# Editing a minibinder against an Escherichia AraC family regulator

The target is an AraC family transcriptional regulator from Escherichia, possibly a single domain of it.

Target sequence: MTKTQAKLLIYKANKFMQKLDGIDSFSITLLYDNSSLMRKEFHQTHNIDCLNDRLFLPHPVNINLLISQIVTLSGTAECFRCWLIYEGKVKIVINGNNFTSFAQSIFREQGTYDLTLFFDITRRVIVVCDNEYDIDIYTTTY

Starting binder: MTRKVTITIDGKSATFEQNADGSIDYDEAQKLYNVLKDYLDGESFAEFILEDFGLPDKDELLRRIQ

This is the structural model for those sequences.
Amino acid sequence: MTKTQAKLLIYKANKFMQKLDGIDSFSITLLYDNSSLMRKEFHQTHNIDCLNDRLFLPHPVNINLLISQIVTLSGTAECFRCWLIYEGKVKIVINGNNFTSFAQSIFREQGTYDLTLFFDITRRVIVVCDNEYDIDIYTTTY
Amino acid sequence: MTRKVTITIDGKSATFEQNADGSIDYDEAQKLYNVLKDYLDGESFAEFILEDFGLPDKDELLRRIQ
């Protein structure tokens, strides 16, 4: 990773996180190509088509229902810890006190419902796919 | 109210407090400098902090990191 790439990734990740609500702390870790364990976990979740637990929500989506389903499937509490991969190159670990406000803010700032969140406490990953006519929610235990 | 932020590059980590508006003060900027000094000279670091974290006084930061 070049110095210019590292600066840009830190800038973008920090600006994204600044826009979000319900967060007490977060960490930004730049991923290198040789971080094989994290890449393996990330690739395993990208093969989500092997999962049996699918849920469909039609558009226009009720955002409170979507967040309720994420909470139920992940097993997360309002005081939460989760992580995500930002732009394929940055691991962001997030601790917060209000998961509902956090999820509302992510969907607001993204403008779409696409989202993958990893919950290490419950060992679950939640994948939300925003399609033309509906939203698919996939879950797996890891 | 502040947020605790950690940045990790090449196994080096800095943990600092970020203000609600996204800014940091001089002491927190110095913690980040210790992670980034191998990537950015002091002038480039000061510009980075001004752009990314809204540092109030570039010249004061440069004095502190020298």

Every structure and effect on binding here is a computed prediction, not a measurement.

## R3Q+I7N

In the binder's first strand, R3 hydrogen-bonds to the backbone of target M17 and L20 and touches I23, while I7 rests against target I10. The candidate ranks far lower and has no reliable placement. Glutamine may fall short of that backbone, and asparagine makes a greasy contact polar.

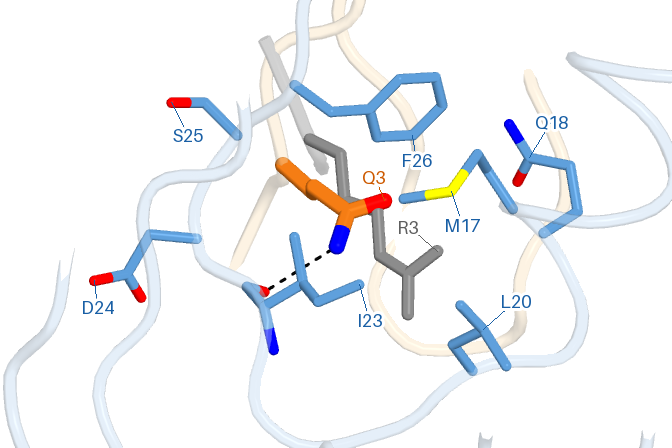
R3Q near target M17, L20 and I23, with the old side chain gray, the new one orange and target residues blue. Throughout, dashed lines are the polar contacts of just the one model drawn; the text follows the consensus of the predictions, so the two can differ.

## R3K+E51V

R3 becomes lysine, and E51 in the binder's second helix, salt-bridged to target K7, becomes valine. The predicted loss is large. Lysine keeps the hydrogen bonds but misses target I23, and valine makes no lasting contact. Either edit could be responsible.

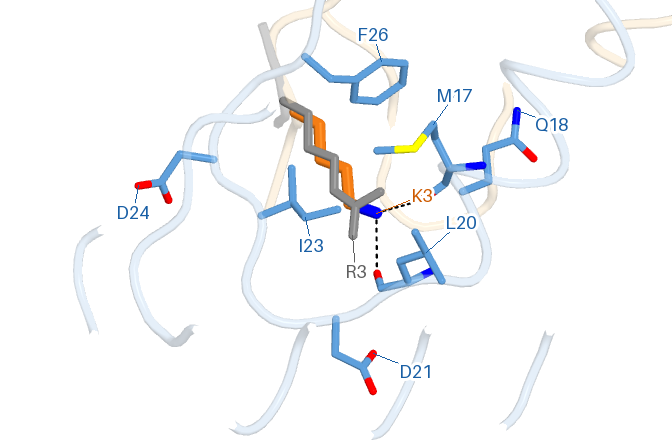
R3K beside target M17, L20 and I23.

## D10L+F48E

Binder loop residue D10 hydrogen-bonds to target Y32, and F48 in the second helix leans on target K7. Predicted binding hardly moves. Leucine touches Y32 without the hydrogen bond, while glutamate stays against K7 and pairs with target K3. Gains and losses may cancel, and the edits are dropped.

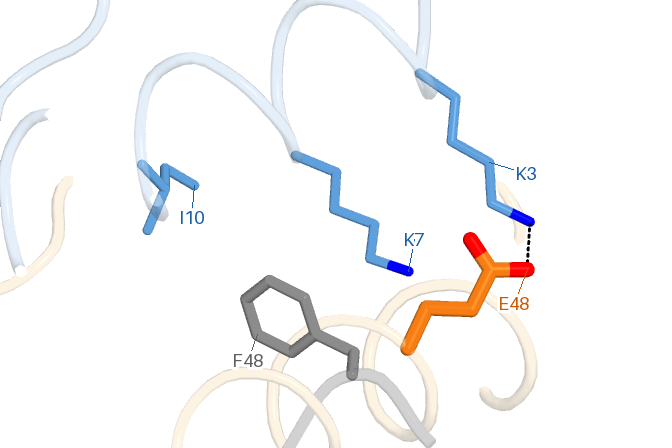
F48E with target K3, K7 and I10.

## R3M+I9M

Methionine replaces both R3 and binder I9, a strand residue touching target I10 and L30. Predicted binding is much weaker, with no trustworthy pose. Methionine cannot donate arginine's side-chain hydrogen bonds, though I9M may contribute too.

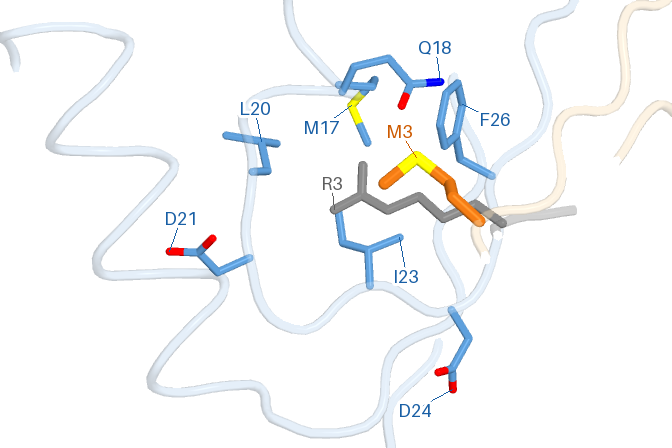
R3M near target M17, L20 and I23.

## R3F+D10I+F48R

These edits change the binder's contacts with the target's M17/L20 backbone, Y32 and K7, respectively. This candidate ranks far lower and cannot be placed confidently. Plausibly, phenylalanine leaves the backbone without a partner and the new arginine repels nearby target lysines.

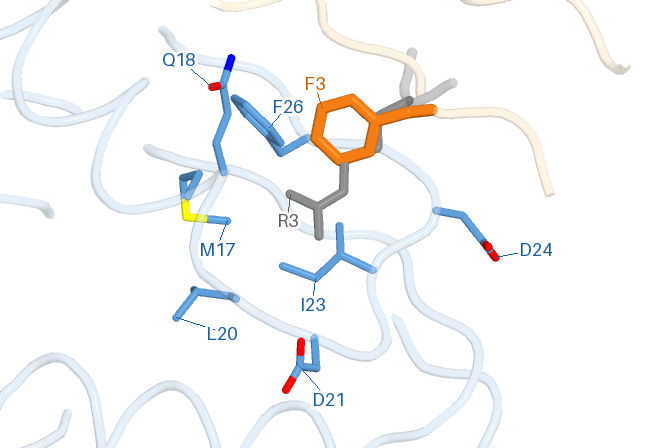
R3F alongside target M17, L20 and F26.

## N34E+S44E+D52N

Binder helix residues N34 and S44 have no steady target contact, while D52 touches target Y11 and makes a backbone hydrogen bond with K15. The ranking is essentially unchanged. E44 forms a salt bridge with target K3, N52 adds a backbone hydrogen bond with target Q18, and E34 stays clear. The extra contacts bring no net benefit, so the start remains the working design.

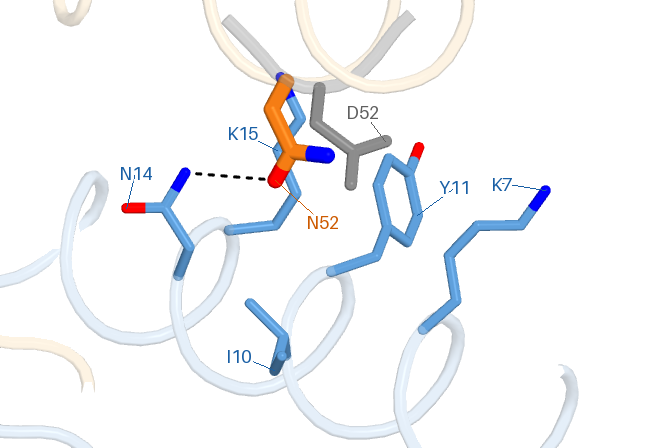
D52N near target Y11, N14 and K15.

## I7W+D10Y

Aromatic rings replace binder I7, against target I10, and binder D10, against target Y32. A large predicted loss follows, with no dependable pose. Tryptophan may be too bulky for this spot, but it is not tested alone.

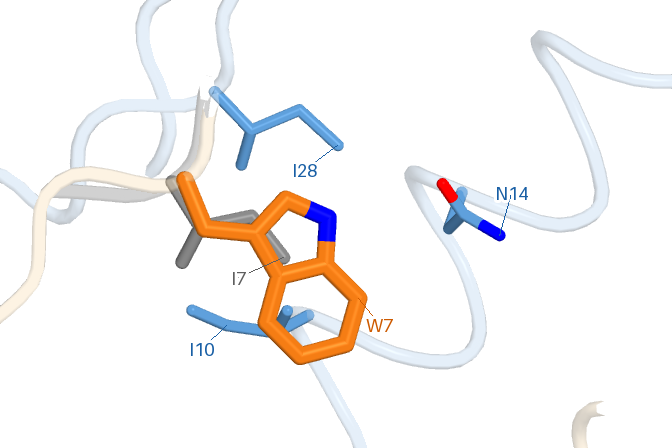
I7W among target I10, N14 and I28.

## N34E+Y39M+D52N

N34E and D52N return with an edit to Y39, which touches target K3 from the binder's first helix. The candidate ranks higher and becomes the working design. M39 still touches K3, N52 retains aspartate's contacts, and binder E51 gains a backbone hydrogen bond with target K15. Flexible methionine may fit better along the lysine, although no comparison isolates it.

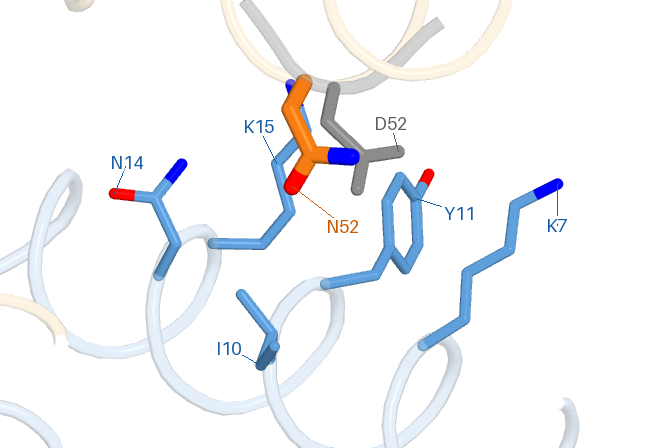
D52N with target Y11, N14 and K15.

## V5R+D38A+E51H

Binder V5 sits against target F26, while D38 and E51 make backbone hydrogen bonds with target K3 and K15. Predicted binding is far weaker, and the pose is uncertain. Arginine likely suits the hydrophobic F26 contact poorly, and the other edits remove negative charge near lysines.

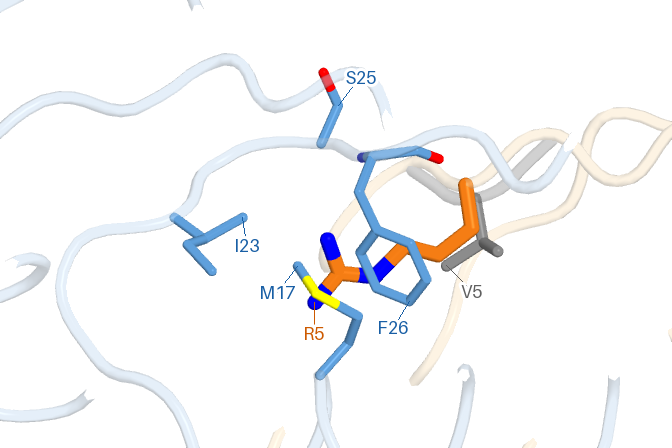
V5R laid onto the earlier design's pose, near target M17, I23 and F26.

## T2E+T6I+N52E

Binder T2 grazes target D24, T6 pairs its backbone with target F26 and I28 while touching S27, and N52 meets target Y11 and K15. The result ranks far lower, without a credible placement. E2 might repel D24, but the effects cannot be separated.

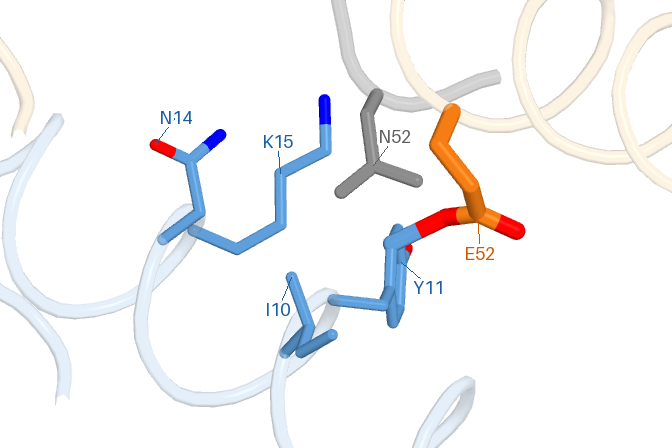
N52E near target Y11, N14 and K15.

## Q30L+P56K

Neither Q30, in the binder's first helix, nor P56, in a loop, steadily touches the target. The pair gives a predicted gain and joins the working design. The new residues also stay off the target, while binder R3 loses its contact with target I23 and N52 its hydrogen bond with target K15. The contacts don't explain the gain; an effect on the binder's own fold is possible.

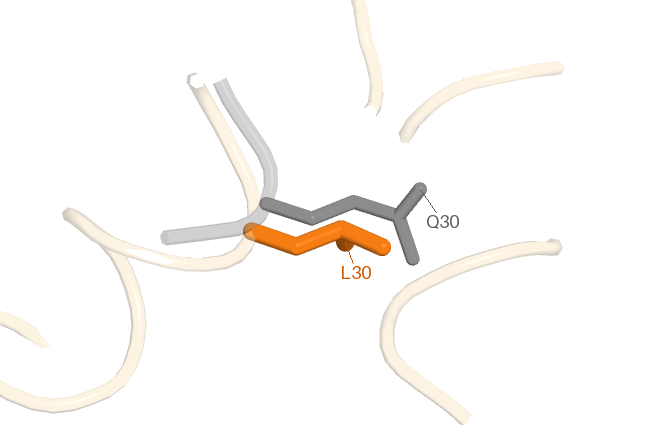
Q30L, with no target residue close enough to draw.

## R3E

Only binder R3 changes, still hydrogen-bonded to the backbone of target M17 and L20. Predicted binding drops sharply, and no reliable pose emerges. This isolates arginine's importance. Backbone carbonyls need a hydrogen-bond donor, which glutamate is not, and target D21 and D24 may repel it.

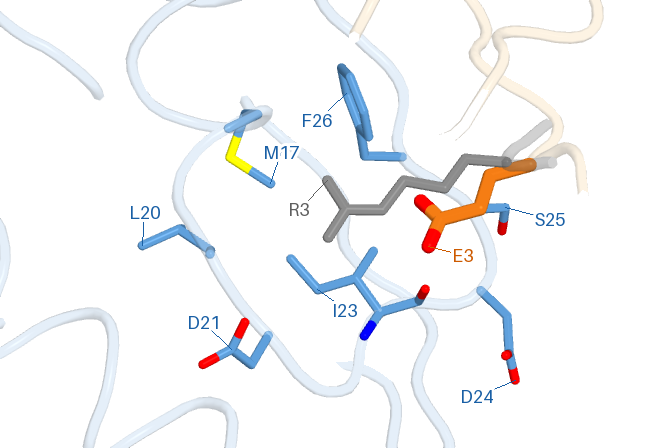
R3E laid onto the earlier design's pose, near target M17, L20, D21 and D24.

## S44E

S44, in the binder's second helix, has no lasting target contact. With glutamate there, predicted binding is stronger, and the edit enters the working design. E44 forms a salt bridge with target K3, which binder L40 now also touches. Charge pairing is the likely reason, though the same bridge brought no net gain alongside N34E+D52N in the starting design.

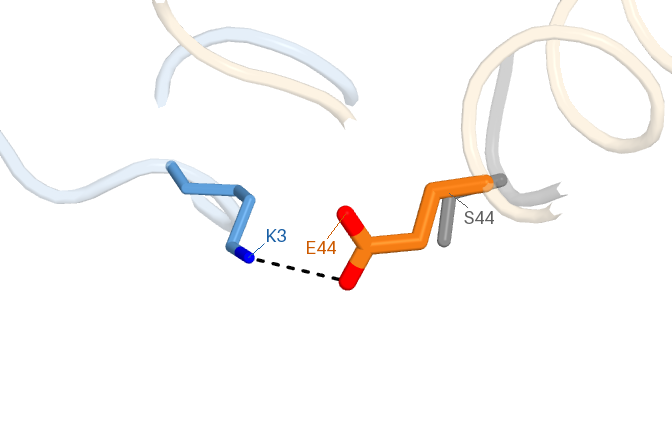
S44E next to target K3.

## L40K+F48W+F53L

Binder loop residue L40 lies against target K3 and K7, F48 against target K7 and I10, and F53 against target N14. The predicted loss is large. W48 and L53 keep those partners, but K40 loses its own, perhaps repelled by the lysines. Binder T8 and I9 also let go of target L30, suggesting a wider shift.

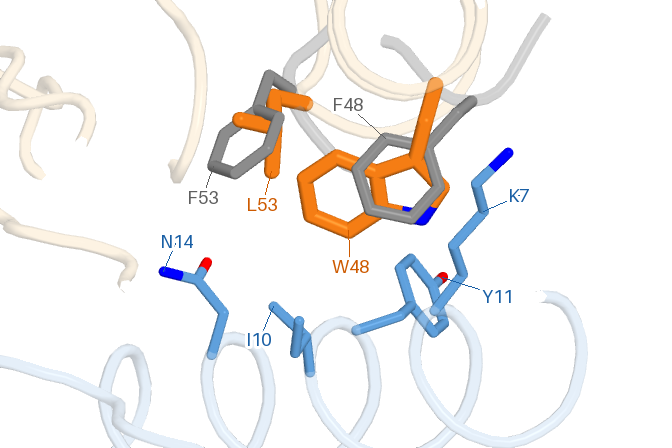
F48W+F53L with target K7, I10, Y11 and N14.

## V5Y+T6G

Binder V5 touches target F26, and T6 pairs with the target's strand beside S27. The candidate falls far down the ranking, with no convincing pose. Tyrosine may crowd F26, and glycine tends to destabilize strands.

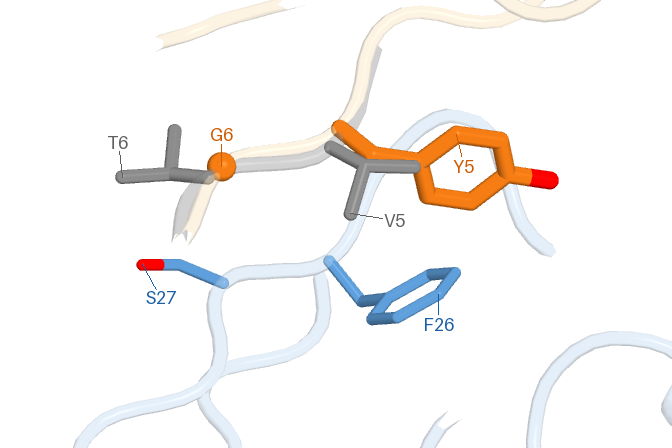
V5Y+T6G opposite target F26 and S27.

## R3W

Tryptophan alone replaces binder R3, the partner of the target's M17/L20 backbone. It ranks far lower. The ring lies against target Q18 and F26, which apparently cannot make up for the lost hydrogen bonds.

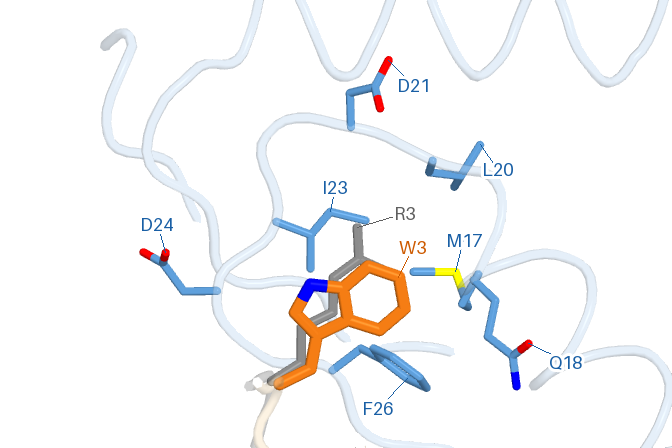
R3W near target M17, Q18, L20 and F26.

## R3Y+L40M

R3 changes again, along with binder L40, which touches target K3 and K7. Predicted binding is much weaker. Tyrosine contacts target D24 and F26 instead of bonding to the backbone, and methionine keeps only K7. Losing arginine is probably enough, given the single edits there.

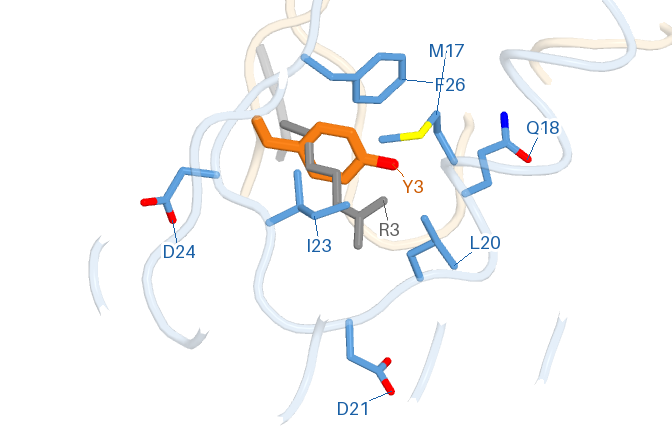
R3Y beside target M17, L20, D24 and F26.

## T8Y

Binder T8 pairs its backbone with target I28 and L30 and touches T29. There is no clear predicted gain or loss. Tyrosine rests against target S27 and T29 and keeps the I28 pairing, but loses the L30 pairing. The trade seems even, and the working design keeps threonine.

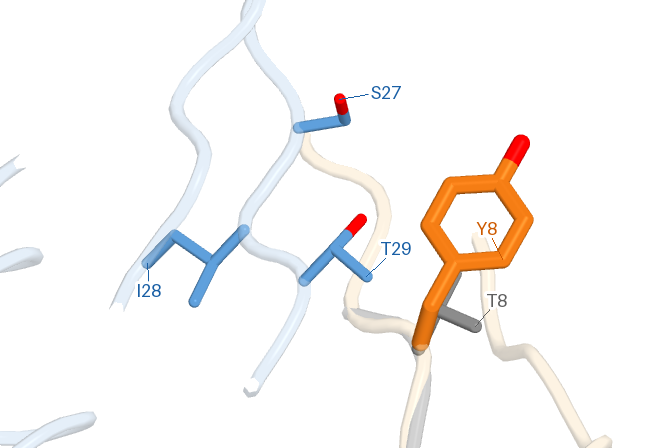
T8Y with target S27, I28 and T29.

## The final design

The best design carries Q30L+N34E+Y39M+S44E+D52N+P56K. It ranks far higher than the start, with a confidently predicted interface.

Final binder: MTRKVTITIDGKSATFEQNADGSIDYDEALKLYEVLKDMLDGEEFAEFILENFGLKDKDELLRRIQ

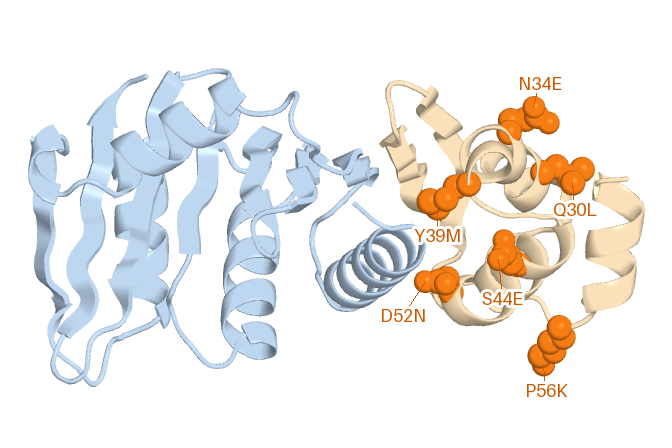
The final complex, with the target pale blue, the binder pale orange and side chains that differ from the start as orange spheres.

## What this target wants

The predictions favor a binder strand whose K4, T6 and T8 pair backbone to backbone with target D24, F26, I28 and L30. Between them, compact hydrophobic V5, I7 and I9 meet target F26, I10 and L30. Candidates with bulky, polar or charged replacements at 5 or 7 rank far lower, though always with other edits present. Positions 8 and 10 look more tolerant.

The clearest preference is arginine at binder position 3, hydrogen-bonded to the backbone of target M17 and L20. Every candidate lacking it shows a large predicted loss, with glutamate and tryptophan each sufficient alone.

Along the target's helix, the predictions favor hydrophobic M39, L40 and F48 against the region of K3, A6, K7 and I10, with acidic E44 paired to K3. Binder N52 touches target Y11, and binder Q18 and F53 meet target N14. Added positive charge near the target's K3 and K7 looks best avoided, as does glycine in the pairing strand, though both inferences rest on combined edits.